The target is the putative phenylalanyl-tRNA synthetase beta chain of Entamoeba histolytica, possibly just one domain of it.

Target sequence: MPTISCDSKYLFKLIGKEFTEKEFDEVCFQYGIELDDVVEEEGKTIYKIEVGANRYDLLCVEGIAICLKTFLKMREFPKYTVKSV

Starting nanobody, numbered sequentially rather than by an antibody scheme: QVQLQESGGGLVQAGGSLRLSCAASGRTDSILGMAWFRQTPGKEREFVAAIDLERGRPLYADSVKGRLTISRGNAKNTVSLQMNVLKPDDTAVYYCAAIVEEENELYYYWGQGTQVTVSS

Predicted complex (target, then binder):
């Protein structure tokens, strides 16, 4: 199963939210991908994310970010606003 | 080990359309998906769209939904980007990328880019 090496600052910028390692590990678990490792490389914090062979929409950092961003928005649903008394 | 050839860029009036194409050659058996990025001078390279080659499932940046369409081309390891209702803000160099698995890790291989210029 392929692993994607993601610069954490770039990944969180694309998602639009900062995470601790524990928070991100939980989001990955809930979504169905795996945070395999967090390493320091050349002064950058790299998240190594393993994706399932059948998750072809998750082939890159940008794909992961878009899918997780959408997933997090969906956890806020359903919600609606009552306009009248 | 993967070479990418973009085509279809050019000058177009606002409101017009262009179709970009990209073909991969070389060691293509490890390509899992293909993508389009764009870059304007002075800005970081921006993700536009990606598509997996096996199932043809597209993925789009929010900024381009509804106007740009990525699809697999007729030939193997070929993708296109249909660009409709173009705006001056769409002016950029458009890069094709191949998403390649090597030693159980995924990497981008990049094309040389093709210029798209949208005049007002």
């Amino acid at each position: 199963m392929p692993t994607i090496s993601c610069d954490s600052k770039y990944l969180f910028k694309l998602i639009g939210k900062e995470f601790t390692e524990k928070e991100f590990d939980e989001v990955c678990f809930q979504y169905g991908i795996e945070l395999d490792d967090v390493v320091e490389e050349e002064g950058k914090t790299i998240y190594k994310i393993e994706v399932g062979a059948n998750r072809y929409d998750l082939l890159c950092v940008e794909g992961i970010a878009i899918c997780l961003k959408t997933f997090l928005k969906m956890r806020e649903f359903p919600k609606y606003t009552v306009k009248s008394v | 080990q993967v070479q990418l050839q973009e085509s279809g860029g050019g000058l177009v009036q606002a409101g017009g359309s262009l179709r970009l194409s990209c073909a991969a050659s070389g060691r293509t058996d490890s390509i899992l998906g293909m993508a389009w990025f764009r870059q304007t001078p002075g800005k970081e390279r921006e993700f536009v769209a990606a598509i997996d080659l096996e199932r043809g499932r597209p993925l789009y940046a929010d900024s381009v939904k509804g106007r740009l369409t990525i699809s697999r081309g007729n030939a193997k390891n070929t993708v296109s980007l249909q660009m409709n209702v173009l705006k001056p803000d769409d002016t950029a160099v458009y890069y094709c990328a191949a998403i390649v698995e090597e030693e159980n890790e995924l990497y981008y291989y990049w094309g040389q880019g093709t210029q798209v210029t949208v005049s007002s």

All structures and binding effects here are computed estimates, which only experiments could confirm.

We begin with D52N and L59I in the binder's CDR2. D52 rests against target Y56, and binder L59 against G63 and I66 in a target helix. The pair is predicted to destabilize the complex. The mutant has no reliable pose, so its contacts are unknown. Losing a charge or moving a side-chain branch closer to the backbone could each disturb the fit.

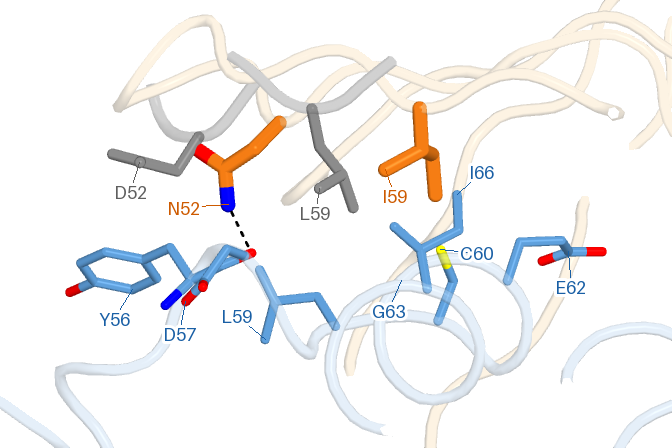
Binder L59I and D52N near target Y56, G63 and I66, with old side chains gray, new ones orange and target residues blue. Here and below, any dashes link polar atoms that lie close in one sampled model; the text goes by what most predictions agree on, which may be fewer bonds.

The starting design, still the parent, next receives D29S and E105D. D29 in CDR1 has no lasting contact with the target, while E105 in CDR3 forms a salt bridge with target K48. The predicted effect is negative, and the binding geometry is uncertain. Aspartate keeps the charge but is one carbon shorter, so it may struggle to reach the lysine, although D29S could also be responsible.

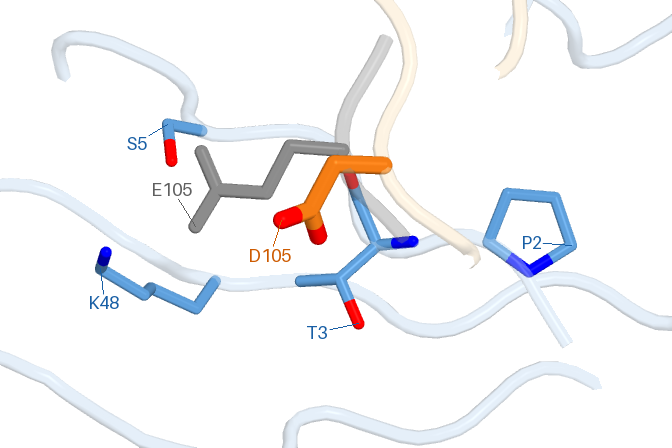
Binder E105D, overlaid on the parent's pose, near target T3 and K48.

E54W and L59F put two aromatic rings into CDR2, replacing a glutamate with no steady target partner and the leucine that meets target G63 and I66. This mutant is predicted to bind more weakly, and it cannot be placed with confidence. A rigid phenyl ring might crowd the helix, or the tryptophan might unsettle the loop.

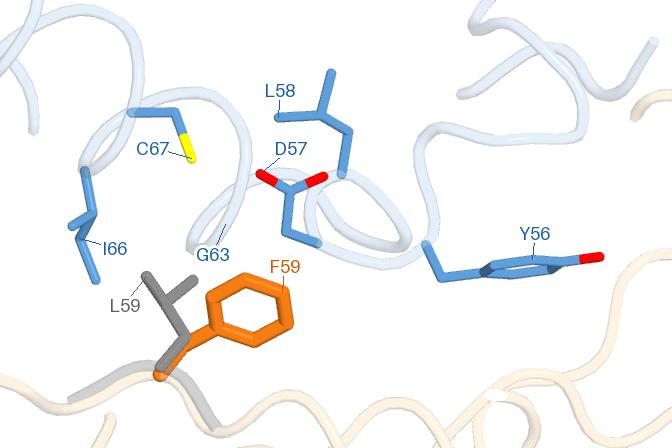
Binder L59F, overlaid on the parent's pose, near target G63 and I66.

L59R exchanges the same helix-facing leucine, and comes with E101V at a CDR3 residue that only grazes target P2. Together they are expected to hurt. No dependable pose emerges. A charged group would plausibly be a poor partner for glycine and isoleucine, but its effect cannot be separated from that of the valine.

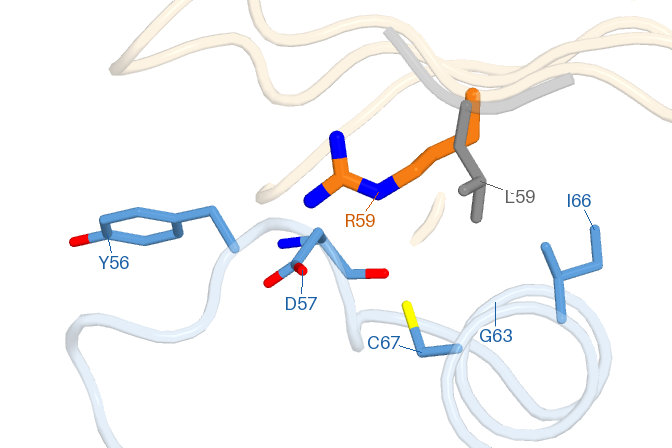
Binder L59R, overlaid on the parent's pose, near target D57, G63 and I66.

R55S acts alone, shortening a CDR2 arginine that lies against target Y56. The substitution is predicted to be harmful. Although the new contacts are unresolved, the loss can be assigned to this one position. Arginine offers an aromatic ring a long aliphatic stem and a flat guanidinium group, and serine is probably too small to replace either.

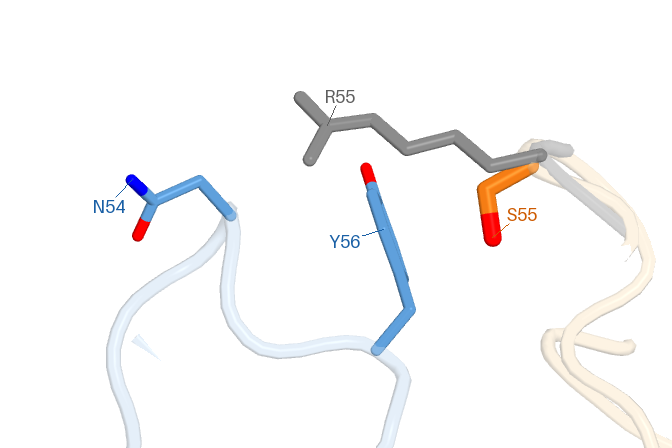
Binder R55S, overlaid on the parent's pose, near target N54 and Y56.

D52I and N104F replace two polar binder residues with hydrophobic ones. D52 touches target Y56, while N104 in CDR3 hydrogen bonds to the backbone of target M1 and pairs its own backbone with T3. The mutant is predicted to destabilize the complex, and its placement is uncertain. Neither new side chain can form conventional hydrogen bonds, which may matter at either site.

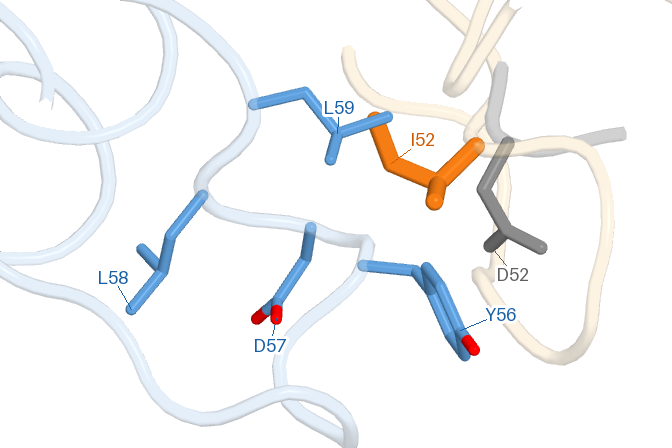
Binder D52I, overlaid on the parent's pose, near target Y56 and L59.

R57M changes a CDR2 arginine that makes no consistent contact with the target. It is predicted to stabilize the complex. The methionine now lies against target Y56, and its flexible, nonpolar side chain probably suits the ring while removing a charge that had no steady target partner. The R57M mutant becomes the parent.

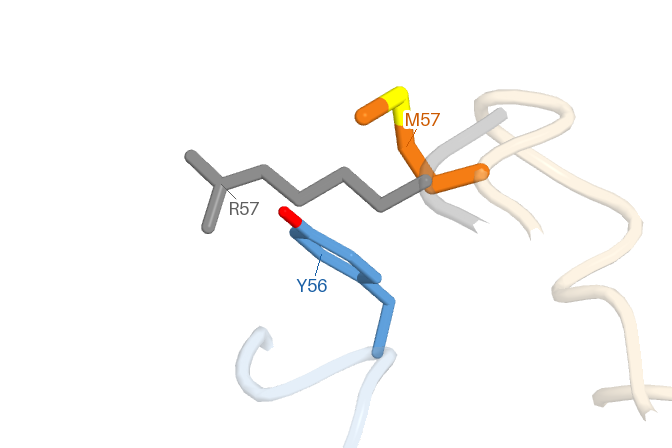
Binder R57M beside target Y56.

L32I in CDR1 and I99L in CDR3 swap isomers. Both original residues touch target L59, and I99 also touches C60. The predicted effect is strongly negative, with no trustworthy pose. Size and hydrophobicity are essentially unchanged, which suggests that branching matters at one or both positions, either for packing or for the shape of the loops.

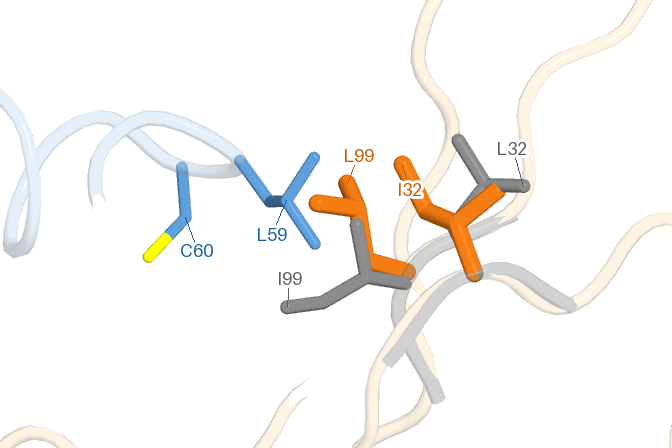
Binder I99L and L32I, overlaid on the parent's pose, near target L59 and C60.

E54I, by itself, replaces the CDR2 glutamate that has no steady target contact. The mutant is predicted to bind much more weakly. Its pose is unresolved, and the contacts do not explain the loss.

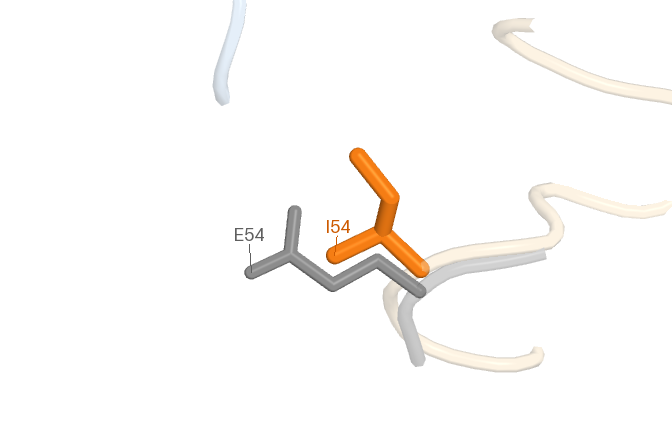
Binder E54I, overlaid on the parent's pose, with no target residue close enough to be drawn.

D52E lengthens the binder side chain next to target Y56, and N104D makes an acid of the residue that hydrogen bonds to target M1 and T3. This combination is expected to hurt considerably, and no clear binding mode is found. Glutamate may be too long for its site, while aspartate lacks the amide with which asparagine can donate a hydrogen bond.

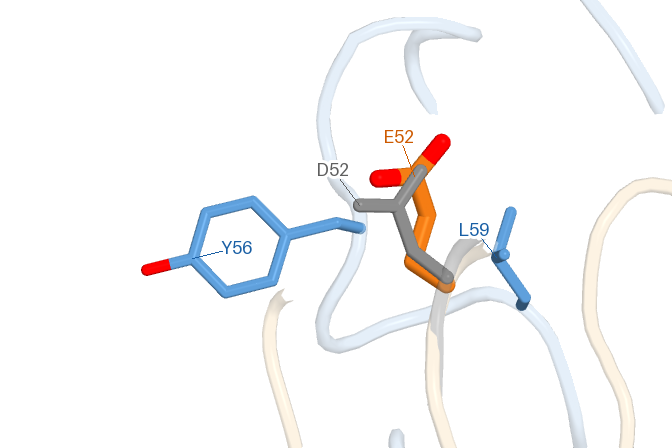
Binder D52E, overlaid on the parent's pose, near target Y56 and L59.

L106Y and Y108R both fall in CDR3. L106 sits against target P2, I4 and L59 and shares a backbone hydrogen bond with T3, while Y108 touches target C60 and E62 and hydrogen bonds to the latter. The pair is predicted to be helpful. Y106 preserves the leucine's contacts, and R108 forms a salt bridge with E62, though binder L32 loosens its hold on target L59. Charge pairing at the helix and a broader side chain on the nonpolar patch are both plausible contributors. Both substitutions join R57M in the parent.

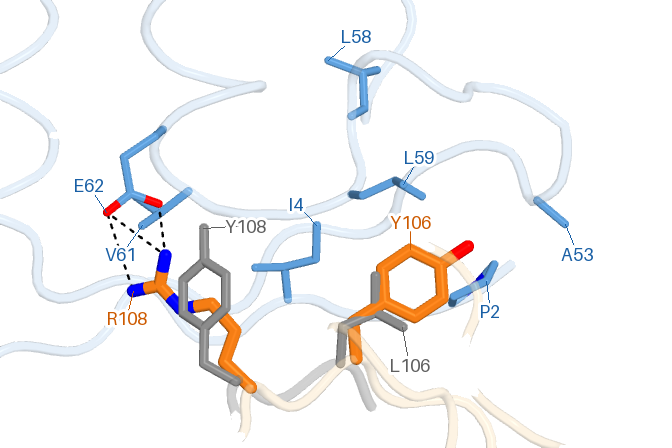
Binder L106Y and Y108R near target P2, I4, L59 and E62.

L32W enlarges a binder residue that now only brushes target L59, and D52V replaces the aspartate beside target Y56. The two are predicted to destabilize the complex substantially. The pose is too uncertain to read. A loose contact need not leave room for tryptophan, and valine removes a carboxylate that may help organize CDR2.

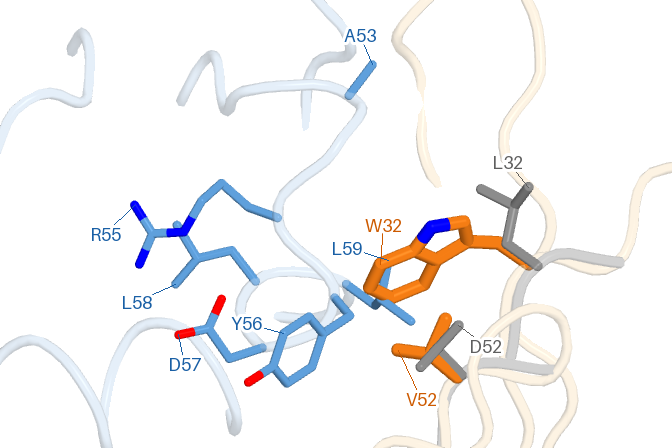
Binder L32W and D52V, overlaid on the parent's pose, near target Y56 and L59.

L59V and N104G both shrink binder side chains. In this parent, L59 touches target I66, and N104 retains its hydrogen bonds to target M1 and T3. A large negative effect is predicted, with no settled pose. Valine may fall short of the helix, and glycine may make CDR3 too flexible to pair well with the target's strand.

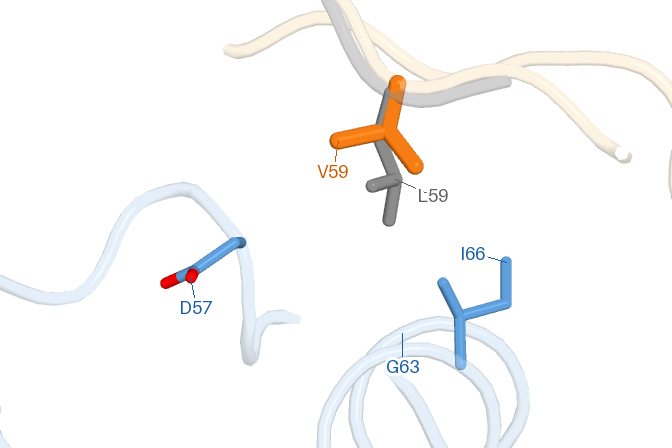
Binder L59V, overlaid on the parent's pose, near target D57, G63 and I66.

L59T alters the binder's contact with target I66, and R108H its salt bridge with target E62. The mutant is predicted to bind far more weakly and has no convincing placement. Histidine is shorter than arginine and mostly neutral at physiological pH, so it would probably lose the bridge. Threonine, being small and polar, may add to the cost.

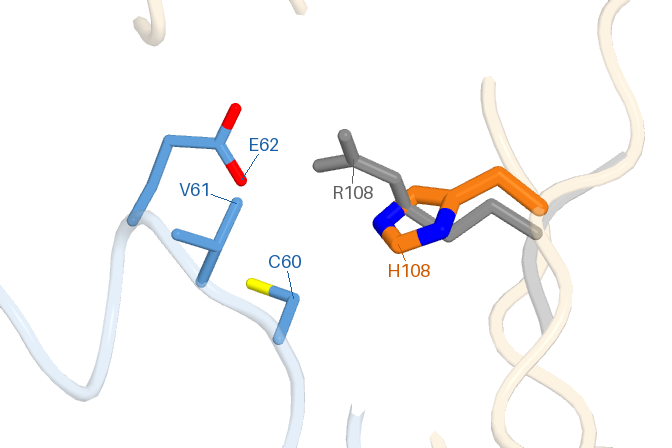
Binder R108H, overlaid on the parent's pose, near target C60, V61 and E62.

E54I is now combined with Y107K in CDR3, on the parent carrying M57, Y106 and R108. Neither original residue has a steady target contact. The pair is expected to help. I54 settles against target Y56, while K107 finds no lasting partner. Elsewhere, binder R55 regains contact with Y56 as M57 loses it, and binder L32 returns to target L59.

Nonpolar packing on Y56 may contribute, yet E54I alone was predicted to be very harmful in the earlier parent. Its value therefore seems to depend on the surrounding sequence, or the gain may come indirectly from Y107K. Both substitutions are carried forward.

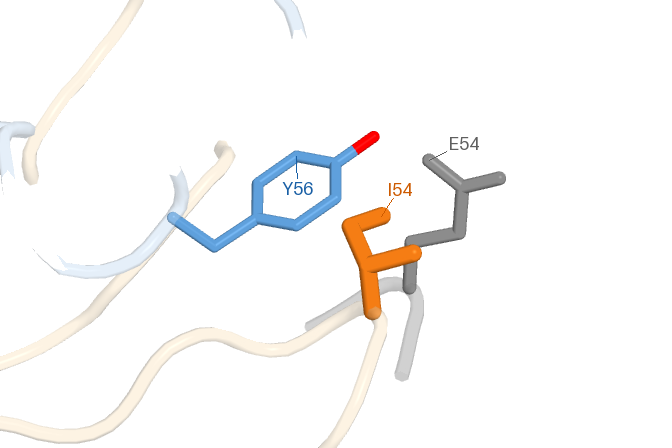
Binder E54I beside target Y56.

Y106F removes a single hydroxyl from the CDR3 tyrosine, which in this parent touches target P2, I4, V51 and L59 and makes a backbone hydrogen bond with T3. The substitution is predicted to be very harmful. Phenylalanine keeps the same packing partners, but the bond to T3 disappears. Leucine supported that bond without a hydroxyl in earlier parents, so the hydroxyl is not a general requirement. More likely, phenylalanine sits slightly differently and pulls the backbone out of alignment. The parent keeps Y106.

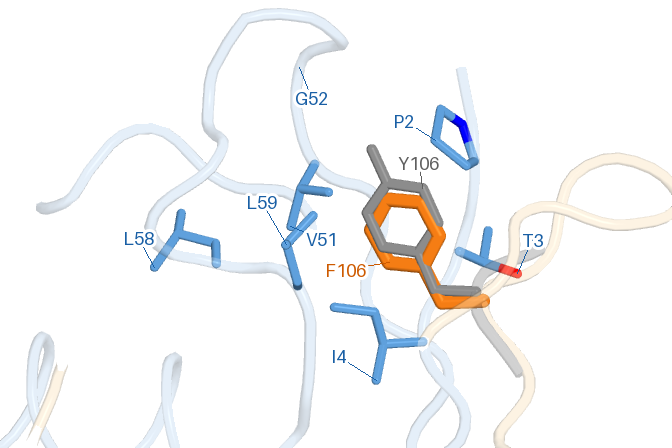
Binder Y106F near target P2, T3, I4, V51 and L59.

The best design overall carries E54I, R57M, L106Y, Y107K and Y108R. It has a confidently modelled interface and is predicted to bind much more tightly than the starting nanobody.

Final sequence: QVQLQESGGGLVQAGGSLRLSCAASGRTDSILGMAWFRQTPGKEREFVAAIDLIRGMPLYADSVKGRLTISRGNAKNTVSLQMNVLKPDDTAVYYCAAIVEEENEYKRYWGQGTQVTVSS

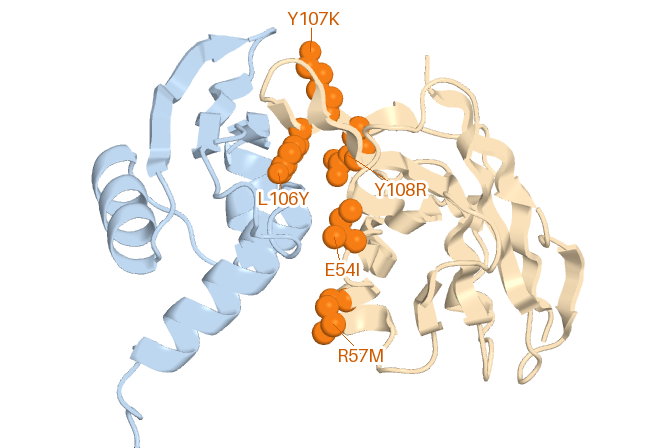
The final complex, with the target pale blue, the binder pale orange and side chains that differ from the start shown as orange spheres.

For this target, the predictions favor a CDR3 that pairs with the start of the chain and covers the neighboring nonpolar patch. Binder N104 hydrogen bonds to the backbones of target M1 and T3, while Y106 also bonds to T3 and covers target P2, I4, V51 and L59. Binder L32 and I99 complete the packing around target L59. At the target's helix, the favored arrangement is a long, positive side chain at binder 108 to meet E62, with framework F37 against E62 and F47 against E62 and I66.

Target Y56 is best served in these models by binder D52, the long side chain of R55 and, in the final context, nonpolar I54. Methionine is preferred to arginine at binder 57, although its own contact does not persist. Binder L59, which ends up against target D57, is worth keeping as leucine.

The clearest things to avoid are serine at binder 55, phenylalanine at 106 and isoleucine at 54 without its accompanying substitutions. The predictions also disfavor every mutant that alters binder D52, L59 or N104, and the isomer swap at 32 and 99, though these were only tried in pairs and no one substitution can be blamed.